Target, V-type ATP synthase subunit F from unclassified Bacillota: MHKIAVIGDEDSILGFRALGVSVFPVRSGKEAETALRSAARQGYAVIYITEGYAGEIIDAITEYGRKPLPVVLTIPDFRGNRGAAMEKIRRTVEKALGADILFGKEGNA

Starting design, a 77-residue minibinder: SIEKLQLIFAVMQQIQYEKGGSVSPLRKLLRVIEDSGAFSRDEIRRVKLAIRYFASGKKDEALRIVEELLEEAARAQ

This is the structural model for those sequences.
Amino acid sequence: MHKIAVIGDEDSILGFRALGVSVFPVRSGKEAETALRSAARQGYAVIYITEGYAGEIIDAITEYGRKPLPVVLTIPDFRGNRGAAMEKIRRTVEKALGADILFGKEGNA
Amino acid sequence: SIEKLQLIFAVMQQIQYEKGGSVSPLRKLLRVIEDSGAFSRDEIRRVKLAIRYFASGKKDEALRIVEELLEEAARAQ
């Protein structure tokens, strides 16, 4: 089983928990690098890092880019994961799992 | 499995938001997909096709393939 992690500020990454992705909230570039190296040691196959922190730790990310694993991907900070593609993904997963509340909008009650 | 949905989502995210046009992260994701054992040969072929479309600058075609894969995988859950 391959595991996926996401590293970033809490606001940008909270929604990934609904997809079963392990979330690593960080508050600095130093914490982001520590989280990246820790996730790599734990055998995460895919590691997302939000843009702001990715820019602060480019050397560490480049180091992993030479390796087959982990796959380190940069995602937008400004909630780019809430775009049309992400919304379609969320709806598709909710429909399949019957878990409207798990991925649902707040205030839907 | 949720692993399958997560890996398809990773491919979609990379195609949708990659600014530099680099195909290297997608090739690494393909390797993870192949090693997972969660994808049929046909599904792997379609991921490869999506990566080829992306590498050719045909982002919309690549996204369409991956969206179909996602919908199919979600239905199978």

The site on the target was a largely hydrophobic surface formed by strand residues, including Ile4, Tyr48, Val71, Leu73 and Ile75, and helix residues, including Phe16, Leu19, Met86 and Ile89. The target's N-terminus and the loop around its Pro68 bordered this surface, which the binder faced with helices 1, 2 and 4. All structures and effects on binding came from prediction, so they are plausible estimates and not measurements. Each mutation was made in the binder, on the best design so far, and judged against that design.

F9V shortened Phe9 in helix 1, which lay against target Phe16, Leu19, Met86 and Ile89. Predicted binding was improved, and the mutation was kept. Of those partners, Val9 retained only Ile89. The lost contacts did not explain the gain, although the ring may have been crowded.

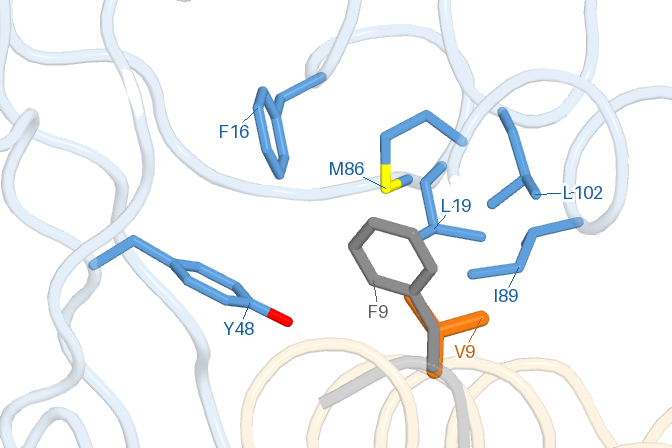
F9V near target Phe16, Leu19, Met86 and Ile89, with the old side chain gray, the new one orange and target residues blue. The close-ups each come from a single predicted structure, whose polar contacts are dashed; a bond that most other predictions lack is treated as absent in the text.

A74I enlarged Ala74 in helix 4, which grazed target Ala96 and Leu97. Predicted affinity fell sharply, and Ala74 stayed. The mutant could not be placed reliably on the target, perhaps because a branched side chain did not fit there.

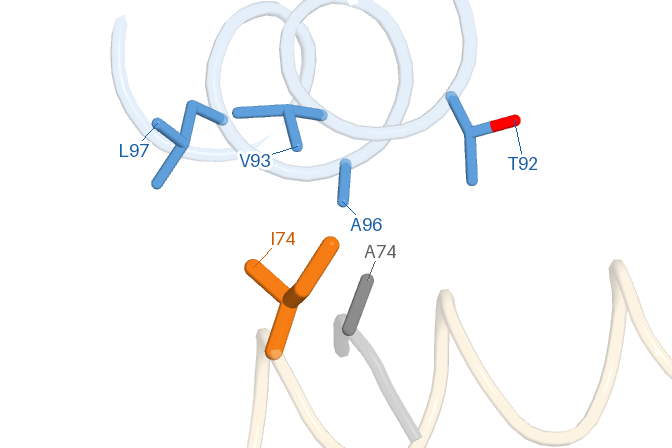
A74I beside target Thr92, Val93, Ala96 and Leu97.

Q13F replaced Gln13 in helix 1, which rested on target Tyr48 and Ile75. The mutant was predicted to bind better and became the best design so far. Phe13 kept these partners and added target Phe16, Met86, Leu102 and Phe103, while binder Tyr17 left target Ala85. An aromatic ring probably suited this nonpolar pocket better than an amide.

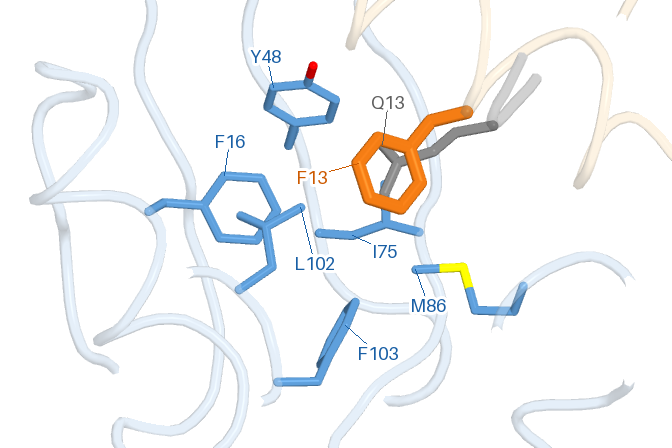
Q13F among target Phe16, Tyr48, Ile75, Met86, Leu102 and Phe103.

A10M lengthened Ala10 in helix 1, whose backbone hydrogen-bonded to target Tyr48. Predicted binding was essentially unchanged, and alanine was retained. Met10 contacted target Phe16 and Tyr48, but the binder shifted, and its Gln6, Met12 and Phe13 lost target Ile4, Ile89 and Tyr48, respectively. Gains and losses apparently cancelled.

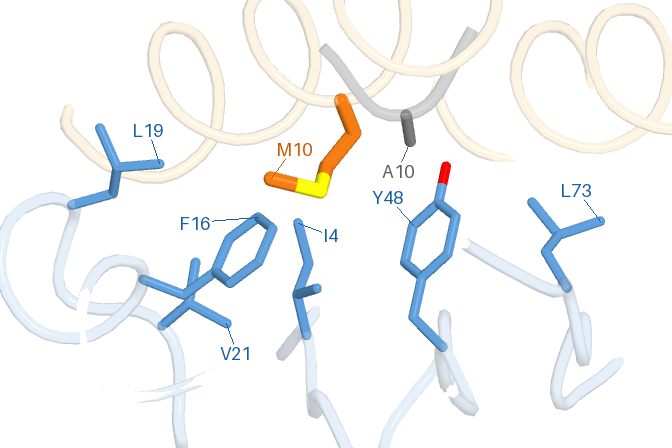
A10M with target Ile4, Phe16 and Tyr48.

Y17N changed Tyr17 in helix 1, which leaned on target Pro76 and Met86. Predicted affinity was lower, so the mutation was dropped. Asn17 hydrogen-bonded to the backbone of target Thr74, which seemingly did not repay the lost ring packing.

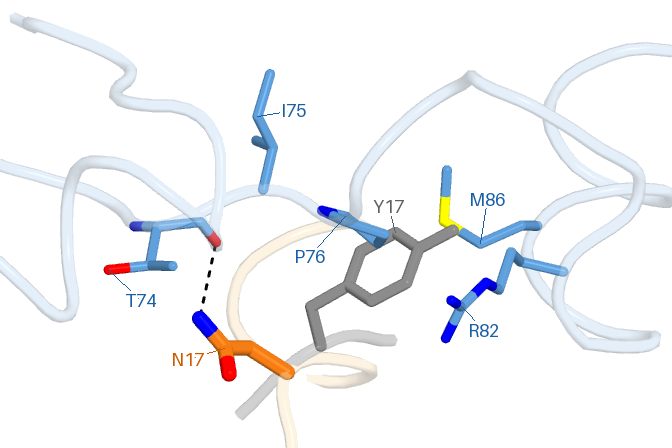
Y17N near target Thr74, Pro76 and Met86.

L70F replaced Leu70 in helix 4, a neighbor of target Thr92 and Val93. It was expected to reduce affinity greatly and was discarded. Phe70 met target Val93 and Ala96, and salt bridges from binder Lys19 and Glu67 to target Glu51 and Lys88 disappeared. The rigid ring may have altered how this helix sat.

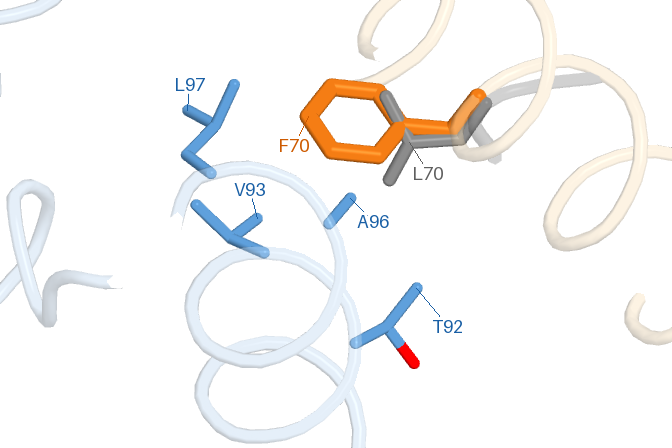
L70F against target Thr92, Val93 and Ala96.

L5Y altered Leu5 in helix 1, which only brushed target Leu97. The mutant was predicted to bind much worse and was set aside. Tyr5 reached target Leu19 and Leu97, but binder Met12, Phe13 and Glu67 lost target Ile89, Met86 and Lys88, respectively. Bulk at the edge seemed to cost more central contacts.

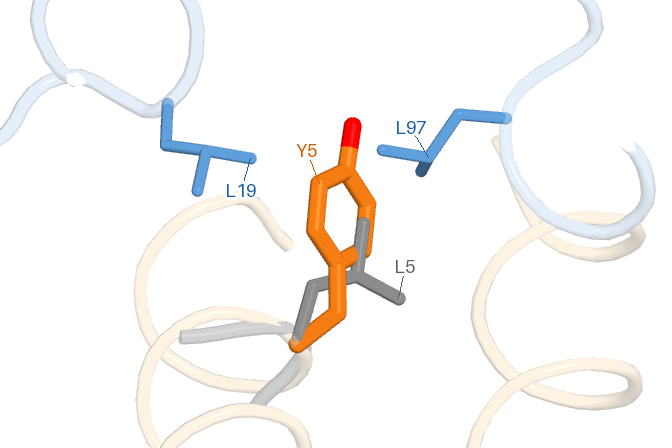
L5Y with target Leu19 and Leu97.

I2T exchanged Ile2, which sat against target Leu19 at the start of helix 1. Predicted binding was reduced, and isoleucine remained. Thr2 scarcely reached that leucine, suggesting that a smaller, polar side chain covered it less well.

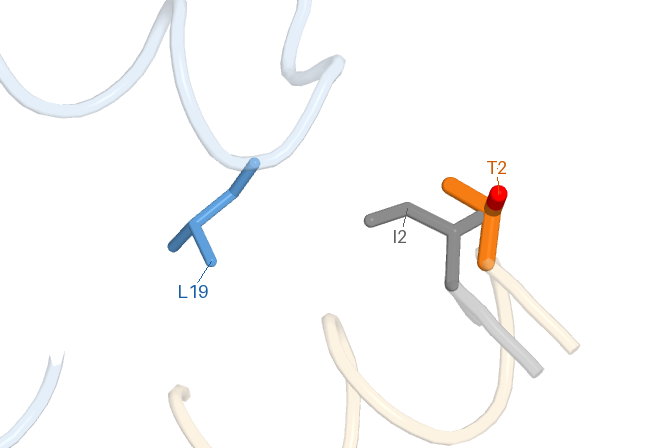
I2T next to target Leu19.

P25F replaced Pro25 in helix 2, which lightly touched target Val71 and Leu73. Predicted affinity was far lower, and the mutation was rejected. No dependable binding arrangement emerged, so a clash between the ring and the target strand was only a possible cause.

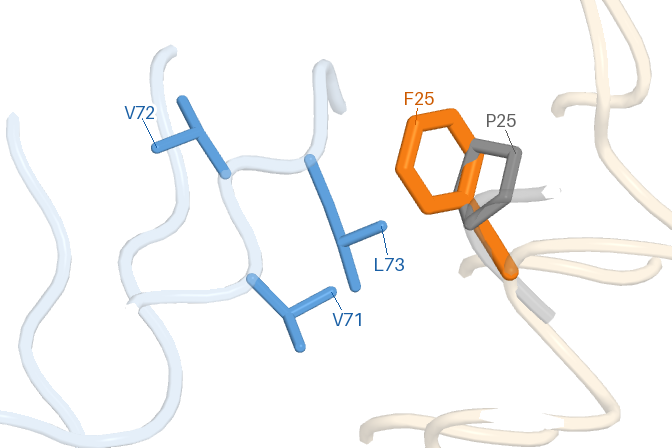
P25F beside target Val71, Val72 and Leu73.

Y17V revisited binder Tyr17 and its packing against target Pro76 and Met86. Predicted binding was strongly reduced, and tyrosine stayed. Val17 merely skimmed target Pro76, Phe78 and Arg82, while binder Phe13 and Gln14 lost target Tyr48 and Leu73. Valine offered neither tyrosine's reach nor asparagine's hydrogen bond, which may explain the heavier penalty.

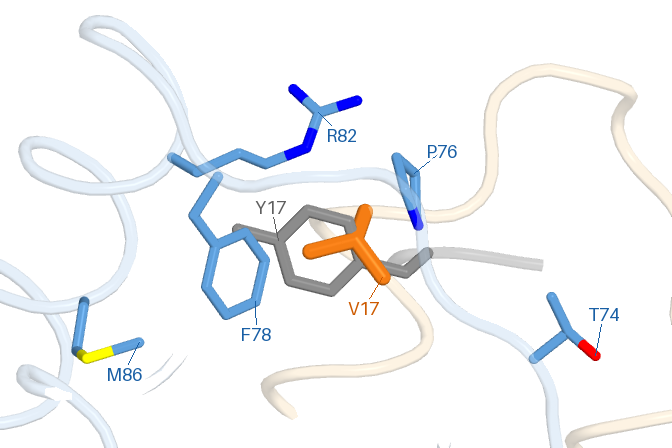
Y17V near target Pro76, Phe78, Arg82 and Met86.

K19F changed Lys19, a binder loop residue salt-bridged to target Glu51. Predicted affinity fell steeply, so lysine was retained. Phe19 lay against target Glu51 and Thr74, and binder Glu67 and Leu70 lost target Lys88 and Thr92. A nonpolar ring was probably a poor partner for the carboxylate, and the changes along helix 4 may have added to the cost.

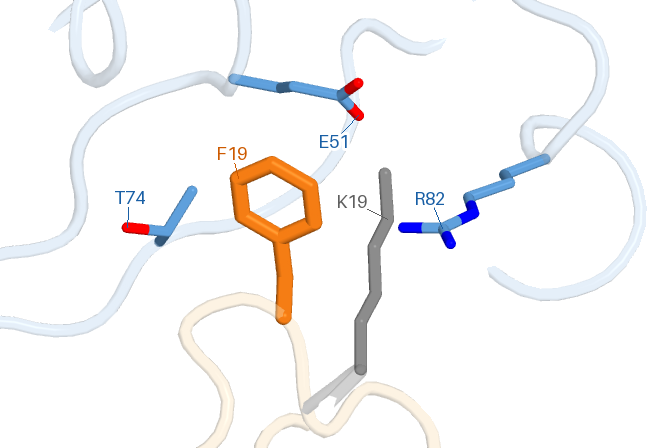
K19F with target Glu51, Thr74 and Arg82.

E71R reversed the charge of Glu71 in helix 4, which by then had no consistent target contact. The mutant was predicted to bind worse and was not kept. Arg71 grazed target Ala96, while binder Glu67 and Leu70 again lost target Lys88 and Thr92. Positive charge may have been unfavorable near this lysine-bearing target helix.

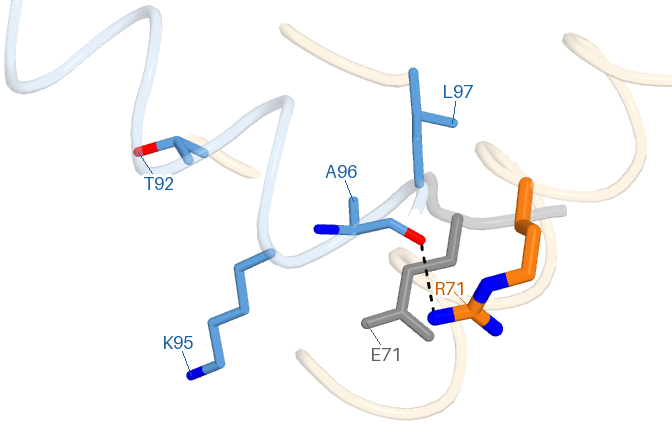
E71R near target Thr92, Lys95 and Ala96.

K28R replaced Lys28 in helix 2, which hydrogen-bonded to the target backbone at Tyr64, Lys67 and Pro70 and lay along target Pro68 and Val71. The mutation was expected to reduce affinity substantially and was dropped. Arg28 lost the Tyr64 bond and the Pro68 contact, and binder Phe13 and Gln14 lost target Tyr48 and Leu73. The cluster of backbone carbonyls probably accommodated a compact ammonium group better than a broad, flat guanidinium.

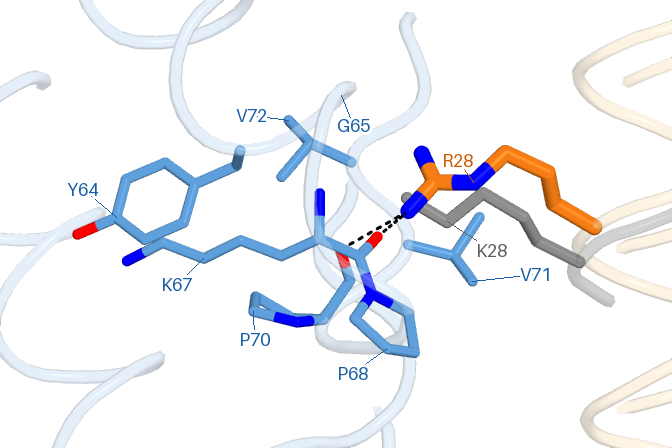
K28R among target Tyr64, Lys67, Pro68, Pro70 and Val71.

V32L extended Val32 in helix 2, which contacted target His2. Predicted affinity rose, and the mutation was carried forward. Leu32 reached target Ala45 and Leu69 as well as His2, likely filling space that valine had left open. Binder Lys28 traded its backbone bonds to target Tyr64 and Pro70 for bonding to Gly65. The bridge from binder Lys19 to target Glu51 also vanished, suggesting that it was dispensable.

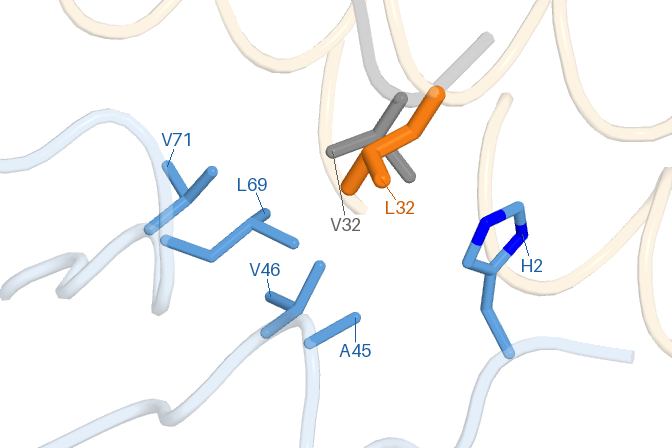
V32L beside target His2, Ala45 and Leu69.

M12R put a charge in place of Met12 in helix 1, then in contact with target Thr92. Predicted affinity stayed about level, and methionine was kept. Arg12 lay against target Ile89, while binder Gln16 lost target Ala85. Arginine's aliphatic stem may have stood in for methionine.

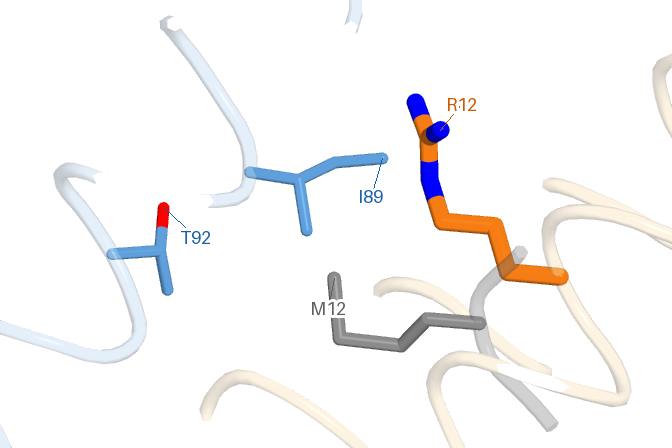
M12R with target Ile89 and Thr92.

P25K returned to binder Pro25, still in faint contact with target Val71 and Leu73. It was expected to enhance affinity and was adopted. Lys25 packed along those residues and hydrogen-bonded to the backbone of target Val72. Unlike phenylalanine, a slender, flexible chain could presumably follow the strand and offer it a polar partner.

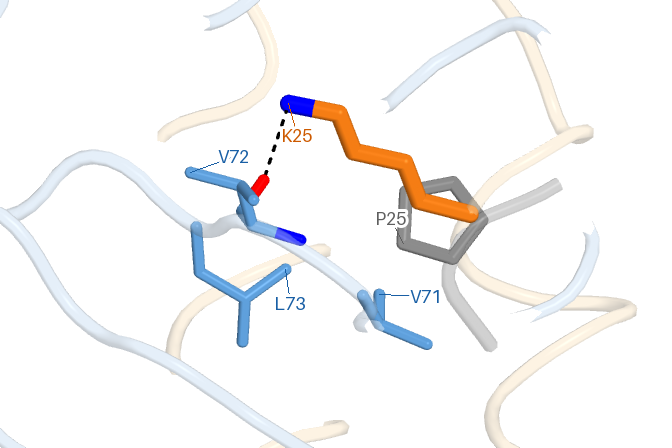
P25K along target Val71, Val72 and Leu73.

A10W replaced binder Ala10, whose backbone still bonded to target Tyr48. The mutant was predicted to bind far worse and was discarded. Its position on the target was uncertain. Since methionine had already shifted the binder, a rigid indole probably exceeded the available room.

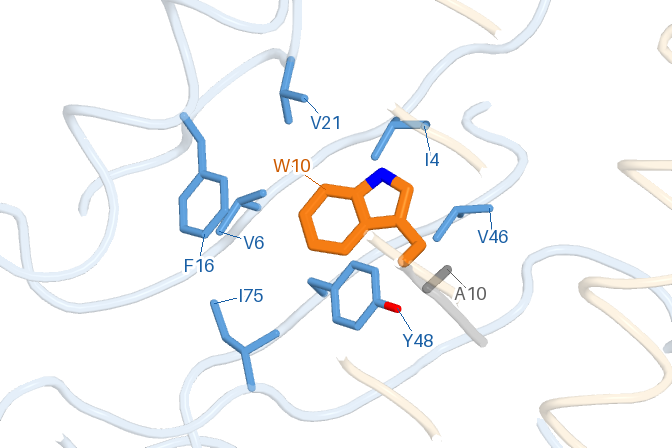
A10W among target Ile4, Phe16, Tyr48 and Ile75.

E3D shortened Glu3 in helix 1, which touched target Met1 and hydrogen-bonded to the backbone and side chain of target His2. Predicted binding was greatly reduced, and glutamate remained. Asp3 kept the Met1 contact and the backbone bond but lost the side-chain bond, presumably for lack of reach. Binder Val9 and Lys25 also lost target Leu19 and Val71.

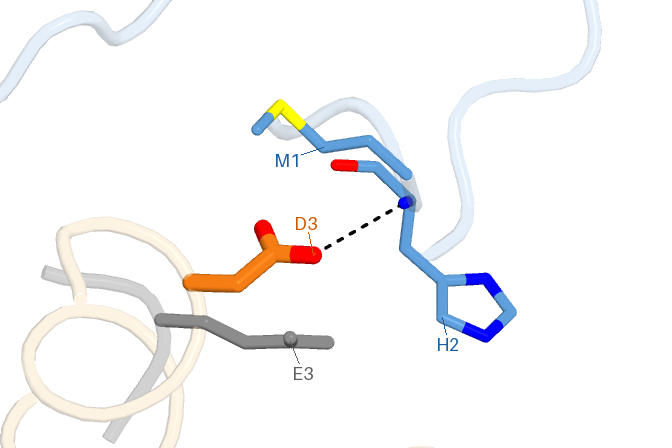
E3D next to target Met1 and His2.

The best design overall combined F9V, Q13F, V32L and P25K. Its interface was modelled with confidence, and it was predicted to bind far better than the starting design.

Final sequence: SIEKLQLIVAVMFQIQYEKGGSVSKLRKLLRLIEDSGAFSRDEIRRVKLAIRYFASGKKDEALRIVEELLEEAARAQ

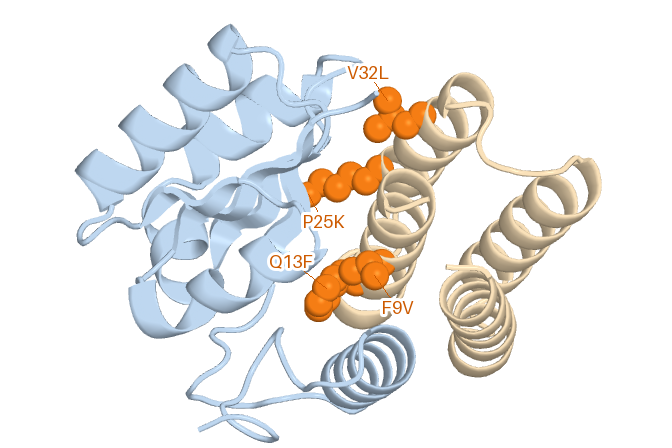
The final complex, with the target pale blue, the binder pale orange and the side chains from F9V, Q13F, P25K and V32L as orange spheres.

The predictions favored an interface carried mainly by binder helices 1 and 2. In helix 1, they preferred phenylalanine at position 13 for the pocket around target Phe16, Tyr48 and Ile75, a compact valine at 9, tyrosine at 17 against target Pro76, isoleucine at 2 over target Leu19, and the full length of glutamate at 3 for target His2. In helix 2, they favored lysines at 25 and 28, which combined aliphatic packing with bonds to the target backbone, and leucine at 32. Position 12 accepted methionine or arginine, and position 10 gained nothing from the larger residues tried in place of alanine. The changes to avoid, by these predictions, were aromatic rings at binder positions 5, 10, 19, 25 and 70, branched bulk at 74, arginine at 28 or 71, and shorter side chains at 2, 3 and 17.